# Mutating a nanobody against ribonuclease P protein

The target was the ribonuclease P protein component from Psychroflexus, or possibly one domain of it.

Target sequence: MAKQTIYKTERLKSRKAIDRLFSQRQFNKAFPLKLQYEITTNTHHQFAVVVPKRLHKHAVDRNKIKRQIREAFRLQKHELQQKVHFNMMFIYTSPQQLQFEQIFKAVKRHISFLNQLKS

Starting nanobody, numbered sequentially along the chain: QVQLVESGGGLVQAGGSLRLSCAASGSLFGIIAVGWYRQAPGKQRELVAVIFSSGSTVYADSVEGRSTISSDNAKNTVYLQLSSLKPEDTAVYYCNALKRTGRSYDDTEEYWGQGTQVTVSS

Modelled complex:
């Protein structure tokens, strides 16, 4: 059974790009996720997931939330149908560990937002 | 273990309607979501719709307004009603279930059916 996987090339790992995303003003909010994004000349989308230590002090809890966000994006990633490619950073904004459904719906809203951008 | 069996696919004229069924059996405790995906030849598998155990739903933009996902808990069956069908809806449609197997959502198992072919002709 073929699975919708996150390829290594889809993971945003560049420190320079991550720092740029943190400092710029292009974002969307859909609780419990904030999306910071930029248009790129890359041949594919890249994304990163951030769970702030200030909100979730235990690494095991942060990793659990990160997996939920990655899973929610993995299951919906092909709905992102823009011709331009993005660097994306999903930032978890709740001090509580919310249900997967809430994260899934937030990712859907961000994808719809990106699809509606003029490019 | 969860087993998913899709049915209801077939050949249909453009503008027509079809109801797909996904019957679930096995150890169903812990299922948090059941969804429908589709894969057309040469394309990636994409989400069509998902229904959560809460009863709430999410639809792909491409089928919003033309599809309804619903469940019949007495029959352990999830339905996808497709209407106003277009040739671009031609695909193999797969049922998917997410089952929580641990304390958290990051401990989930994913189950897939074998798929049912939908072919829309003009």
């Amino acid at each position: 059974m073929a699975k919708q996987t996150i390829y290594k090339t889809e993971r945003l790992k560049s420190r320079k790009a991550i720092d740029r995303l943190f400092s710029q003003r292009q974002f969307n909010k859909a609780f419990p996720l904030k999306l910071q994004y930029e248009i790129t000349t890359n041949t594919h989308h890249q994304f990163a997931v951030v769970v702030p230590k200030r909100l979730h002090k235990h690494a095991v809890d942060r990793n659990k939330i990160k997996r939920q966000i990655r899973e929610a994006f993995r299951l919906q990633k092909h709905e992102l149908q823009q011709k331009v490619h993005f660097n994306m950073m999903f930032i978890y904004t709740s001090p509580q560990q919310l249900q997967f459904e809430q994260i899934f719906k937030a990712v859907k809203r961000h994808i719809s937002f990106l699809n509606q951008l003029k490019s | 273990q969860v087993q998913l069996v899709e049915s209801g696919g077939g050949l249909v004229q453009a503008g027509g309607s079809l109801r797909l069924s996904c019957a679930a059996s096995g150890s169903l405790f812990g299922i948090i979501a059941v969804g429908w995906y589709r894969q057309a030849p040469g394309k990636q598998r994409e989400l069509v719709a998902v229904i959560f155990s809460s009863g709430s739903t999410v639809y792909a933009d491409s089928v919003e307004g033309r599809s309804t996902i619903s469940s019949d808990n007495a029959k352990n069956t999830v339905y996808l009603q497709l209407s106003s069908l277009k040739p671009e809806d031609t695909a193999v449609y797969y049922c998917n279930a997410l089952k929580r197997t641990g304390r958290s959502y990051d401990d989930t198992e994913e189950y897939w059916g074998q798929g049912t072919q939908v072919t829309v002709s003009s």

All structures and binding effects described here were computed, and none was measured.

## S to G at position 104

The first mutant changed S to G at position 104, in CDR3, and was predicted to bind about as well as the starting design, which remained the incumbent. The serine had rested against target K64, whereas glycine made no lasting contact. That small contact apparently contributed little.

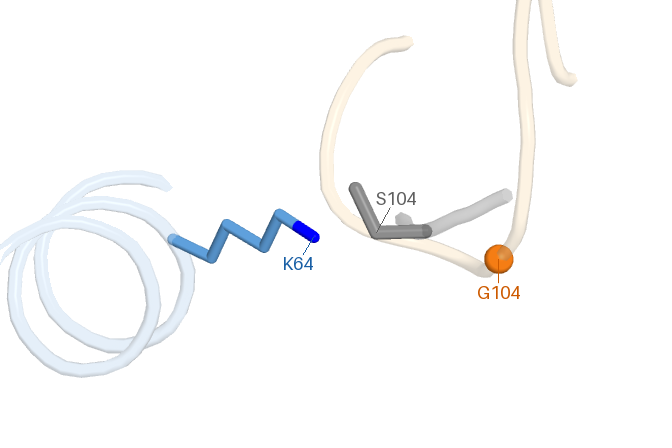
Binder S to G at position 104 beside target K64, with the old side chain gray, the new residue orange and the target blue. Throughout, dashed lines are the polar contacts of just the one model drawn; a bond that most other predictions lack is treated as absent in the text.

## V to A at position 58

Changing V to A at position 58, in CDR2, was expected to reduce affinity sharply and was discarded. Valine had lain against target F104, K105 and K108, but alanine only grazed the lysines. Binder Y59 gained a backbone hydrogen bond to target K108, while binder L47 lost its own to target E79. Valine's branched side chain probably filled a space between the aromatic ring and lysine stems that a methyl group could not.

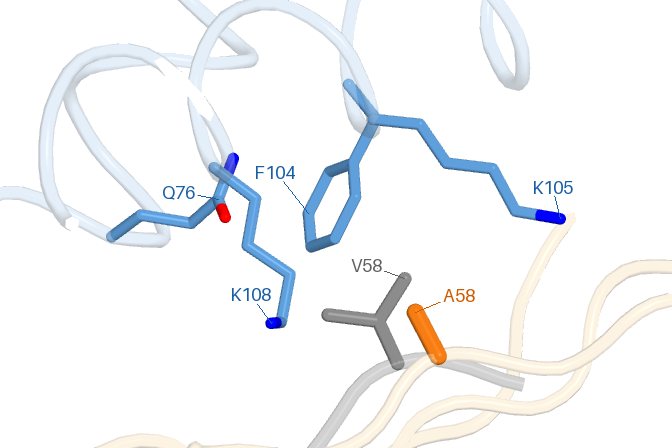
Binder V to A at position 58, with target Q76, F104, K105 and K108.

## S to K at position 56

With S to K at position 56, also in CDR2, the nanobody was much less likely to bind, by the model, and the incumbent stayed. Serine had hydrogen-bonded to target E101 and K105. The mutant could not be placed reliably, so I can only infer that lysine was too long for the site, or was repelled by target K105.

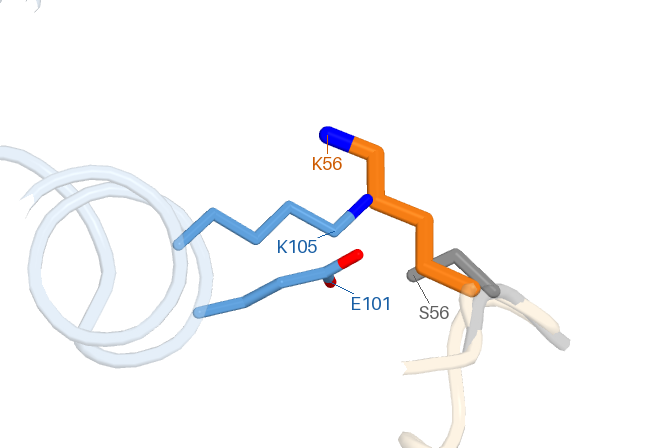
Binder S to K at position 56, overlaid on the earlier pose, with target E101 and K105.

## F to Y at position 52

The mutation of F to Y at position 52 gave a design predicted to bind far more weakly, and it was dropped. This CDR2 phenylalanine had nestled against target F100, E101 and F104. No dependable binding geometry emerged for tyrosine. It adds only a hydroxyl, which suggests that the site lacked room for that group or a partner to hydrogen-bond with it.

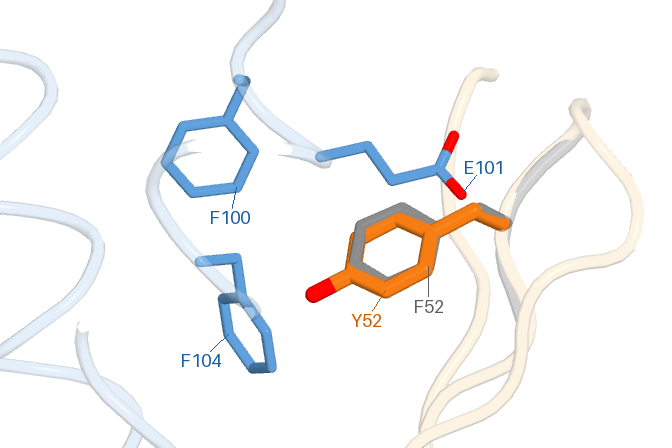
Binder F to Y at position 52, overlaid on the earlier pose, with target F100, E101 and F104.

## Y to T at position 105

Predicted binding hardly moved with Y to T at position 105, in CDR3, so the incumbent stood. Tyrosine had touched target Q68 and F100. Threonine held no persistent contact, and neighboring binder D106 stopped leaning on target R67. Despite its size, the ring seemed to offer little net benefit.

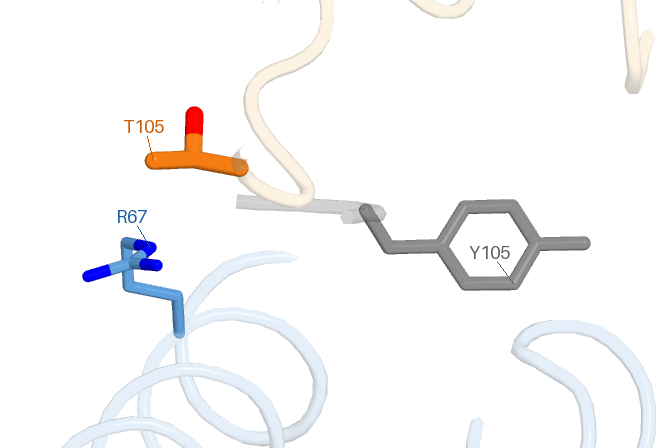
Binder Y to T at position 105, with target R67 and the old binder overlaid on the new pose.

## E to Y at position 110

The mutant carrying E to Y at position 110, in CDR3, was predicted to bind much worse and was rejected. Glutamate had formed a salt bridge with target R74. Tyrosine touched target Q4, R74 and L75 but offered no complementary charge. Three framework contacts also disappeared: binder Y37 with target L75, binder Q44 with target H78, and binder L47 with target F104. The lost charge pair, a bulky ring displacing the binder, or both could have been responsible.

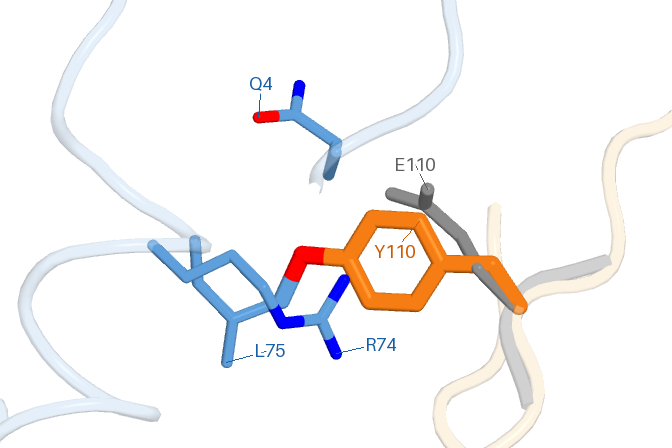
Binder E to Y at position 110, with target Q4, R74 and L75 and the old binder overlaid on the new pose.

## L to F at position 98

A large loss of affinity was expected from L to F at position 98, and it was not kept. The CDR3 leucine had sat against target F100. The mutant's placement was too uncertain to interpret, but a wider, rigid ring plausibly crowded a space that suited leucine.

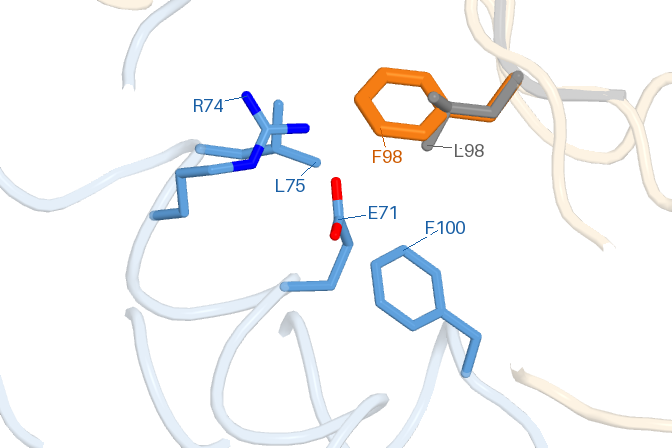
Binder L to F at position 98, overlaid on the earlier pose, with target E71, R74, L75 and F100.

## S to D at position 104

After S to D at position 104, the design was about as likely to bind as before, by the model, and the incumbent remained. Aspartate kept serine's contact with target K64 and added a salt bridge. Glycine had been equally neutral, so this position probably lay at a wet edge of the interface, where water competes with charge pairs.

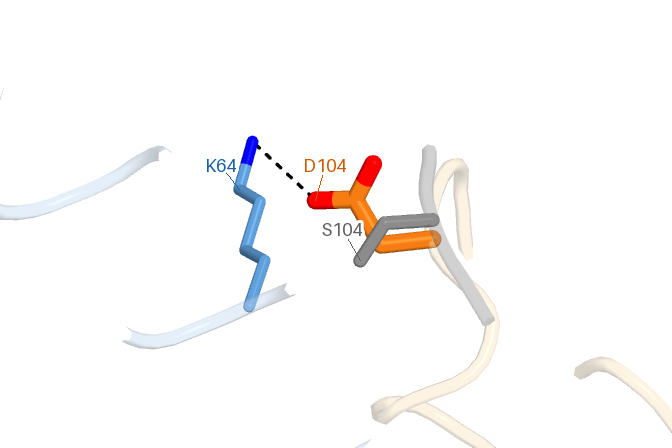
Binder S to D at position 104, with target K64.

## I to F at position 32 and Y to V at position 105

Together, I to F at position 32 and Y to V at position 105 left predicted affinity essentially unchanged, and neither was adopted. In CDR1, phenylalanine made fuller contact with target F100, which isoleucine had only brushed. In CDR3, valine retained tyrosine's contact with target Q68 but not with F100, and binder D106 slipped off target K64. The mutations may have offset each other, or each may have mattered little.

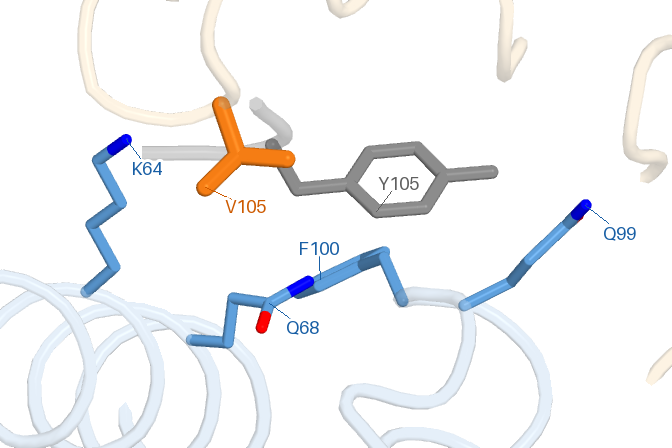
Binder Y to V at position 105, with target K64, Q68, Q99 and F100.

## S to D at position 54

Mutating S to D at position 54, in CDR2, made binding far less likely, by the model, so serine was retained. Its hydroxyl had hydrogen-bonded to target E101. The mutant had no trustworthy placement, but the likely problem was that aspartate replaced a hydrogen-bond donor with a negative charge facing another carboxylate.

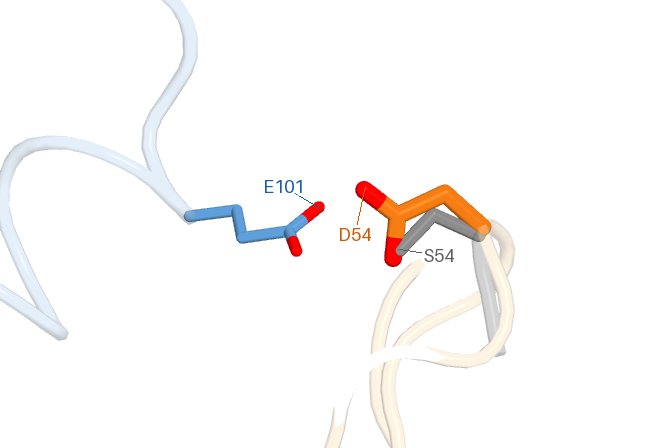
Binder S to D at position 54, overlaid on the earlier pose, with target E101.

## Y to G at position 105 and E to A at position 109

The CDR3 double mutant, Y to G at position 105 and E to A at position 109, was predicted to bind more tightly and became the incumbent. The contacts did not explain why. Glycine gave up tyrosine's contacts with target Q68 and F100, and position 109 engaged the target neither before nor after. Perhaps the loop settled more comfortably, but neither mutation was tried alone, so neither could be credited.

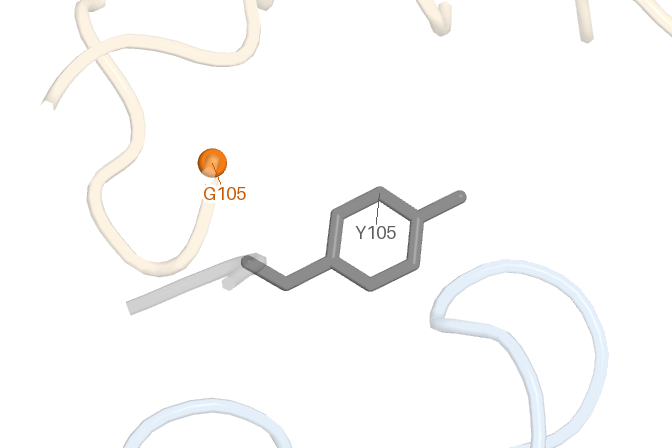
Binder Y to G at position 105, with the old binder overlaid on the new pose and no target residue near enough to draw.

## T to A at position 57 and D to S at position 106

Combining T to A at position 57 with D to S at position 106 was expected to leave affinity about level with the new incumbent, which stayed. In CDR2, alanine skimmed target K105 just as threonine had. In CDR3, serine still touched target K64, but the backbone hydrogen bond to target R67 was gone. Neither original side chain appeared essential.

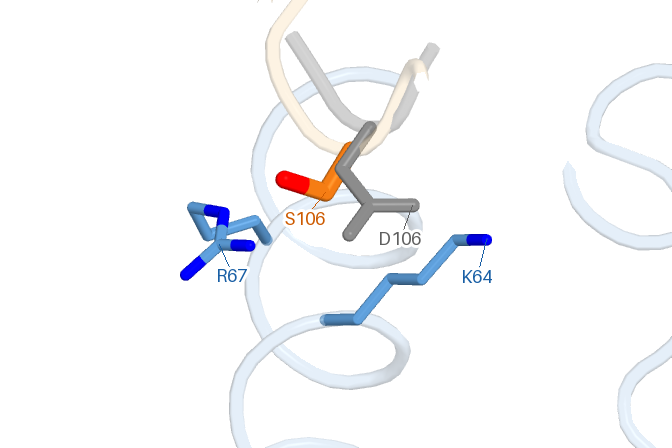
Binder D to S at position 106, with target K64 and R67.

## I to D at position 32 and T to R at position 57

The pairing of I to D at position 32 and T to R at position 57 was predicted to bind worse and was set aside. Isoleucine lay against target F100 in the incumbent, and aspartate lost that contact. Arginine lost threonine's glancing contact with target K105, and binder E110 came close to the similarly charged target E71. An acid beside an aromatic ring and an arginine near a lysine were both plausible liabilities, which this mutant could not separate.

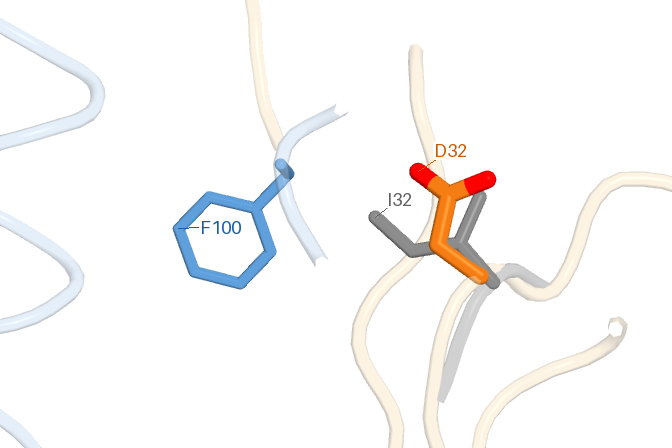
Binder I to D at position 32, with target F100.

## A to F at position 33

On its own, A to F at position 33, in CDR1, was expected to enhance affinity, and this mutant took over as incumbent. Alanine had made no sustained contact, whereas phenylalanine reached target L75 and F104, probably filling a hydrophobic gap. The surroundings adjusted too. Binder Y37 traded its packing against target L75 for a hydrogen bond to that residue's backbone, binder T108 gained a hydrogen bond to target E71, and binder F52 lost touch with target F100.

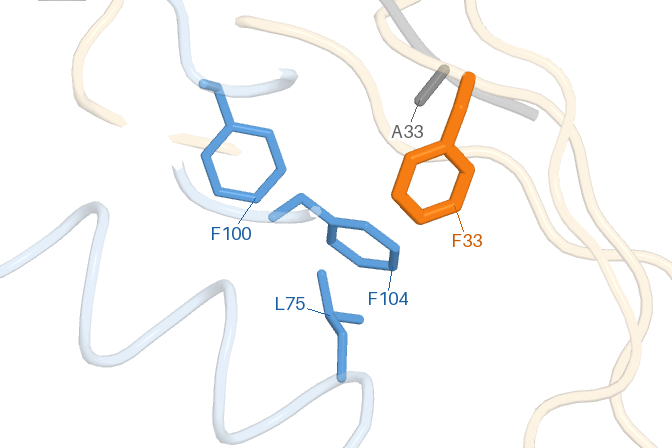
Binder A to F at position 33, with target L75, F100 and F104.

## V to D at position 58 and D to S at position 106

With V to D at position 58 and D to S at position 106, the nanobody was predicted to bind much more weakly, and both were discarded. Aspartate 58 still touched target K105 and K108 but lost valine's contact with F104. Binder D61 and E64 lost their salt bridges to target K108, and D61 its hydrogen bond to target S112. At position 106, a salt bridge to target R67 became a hydrogen bond, while contact with target K64 persisted. I suspect position 58, since alanine had also fared badly there and serine 106 had been tolerated in another combination.

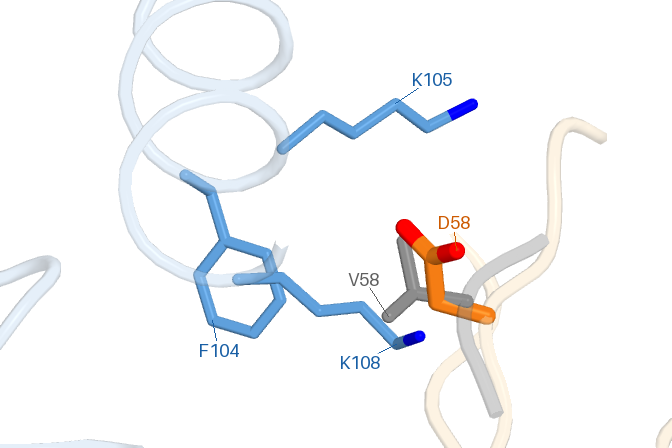
Binder V to D at position 58, with target F104, K105 and K108.

## D to F at position 106

The mutant with D to F at position 106 was predicted to bind better and replaced the incumbent. Aspartate had touched target K64 and formed a salt bridge with R67. Phenylalanine instead lay against target R67, Q68, E71 and F100. Binder F52 regained target F100, although binder F33 lost target F104 and binder L98 lost target L75. Burying a ring against a target aromatic and the stems of long polar side chains apparently outweighed the charge pair.

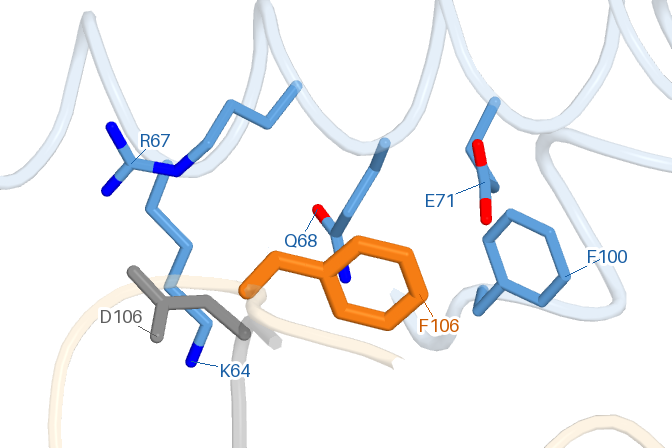
Binder D to F at position 106, with target K64, R67, Q68, E71 and F100.

## The final design

That mutant was the best overall, predicted to bind far better than the starting nanobody, with a confidently modelled interface. It carried A to F at position 33, Y to G at position 105, D to F at position 106 and E to A at position 109.

Final sequence: QVQLVESGGGLVQAGGSLRLSCAASGSLFGIIFVGWYRQAPGKQRELVAVIFSSGSTVYADSVEGRSTISSDNAKNTVYLQLSSLKPEDTAVYYCNALKRTGRSGFDTAEYWGQGTQVTVSS

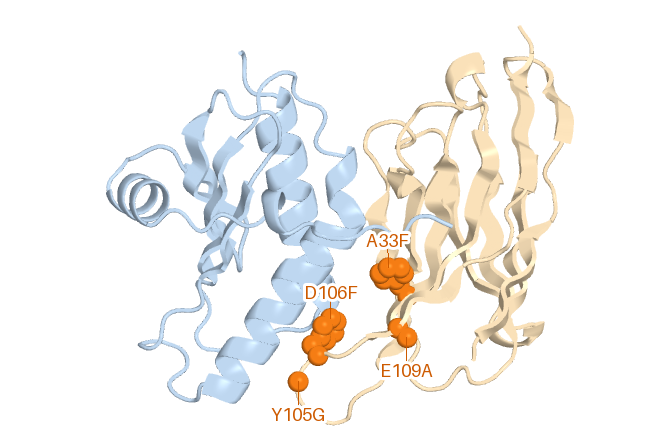
The whole final complex, with the target pale blue, the binder pale orange and side chains that differ from the start as orange spheres.

## What this target wants from a binder

The predictions favored close-fitting hydrophobic side chains against the helical surface around target L75, F100 and F104. Phenylalanine suited binder positions 33, 52 and 106, leucine suited 98, and valine suited 58. Extra bulk was disfavored where contact already seemed snug, as with tyrosine at 52 or phenylalanine at 98. So was shrinking position 58, and probably placing an acid at 58 or 32.

Around this core, the predictions favored serines at binder 54 and 56, facing target E101 and K105, and glutamate at 110, paired with target R74. Aspartate at 54, lysine at 56 and tyrosine at 110 were substitutions to avoid. Framework residues also contributed contacts, including binder Y37 and L47 at target L75 and E79, and binder D61 and E64 at target K108, though none was mutated. Binder positions 104 and 105 were permissive, and the predictions gave little reason to pursue a salt bridge to target K64.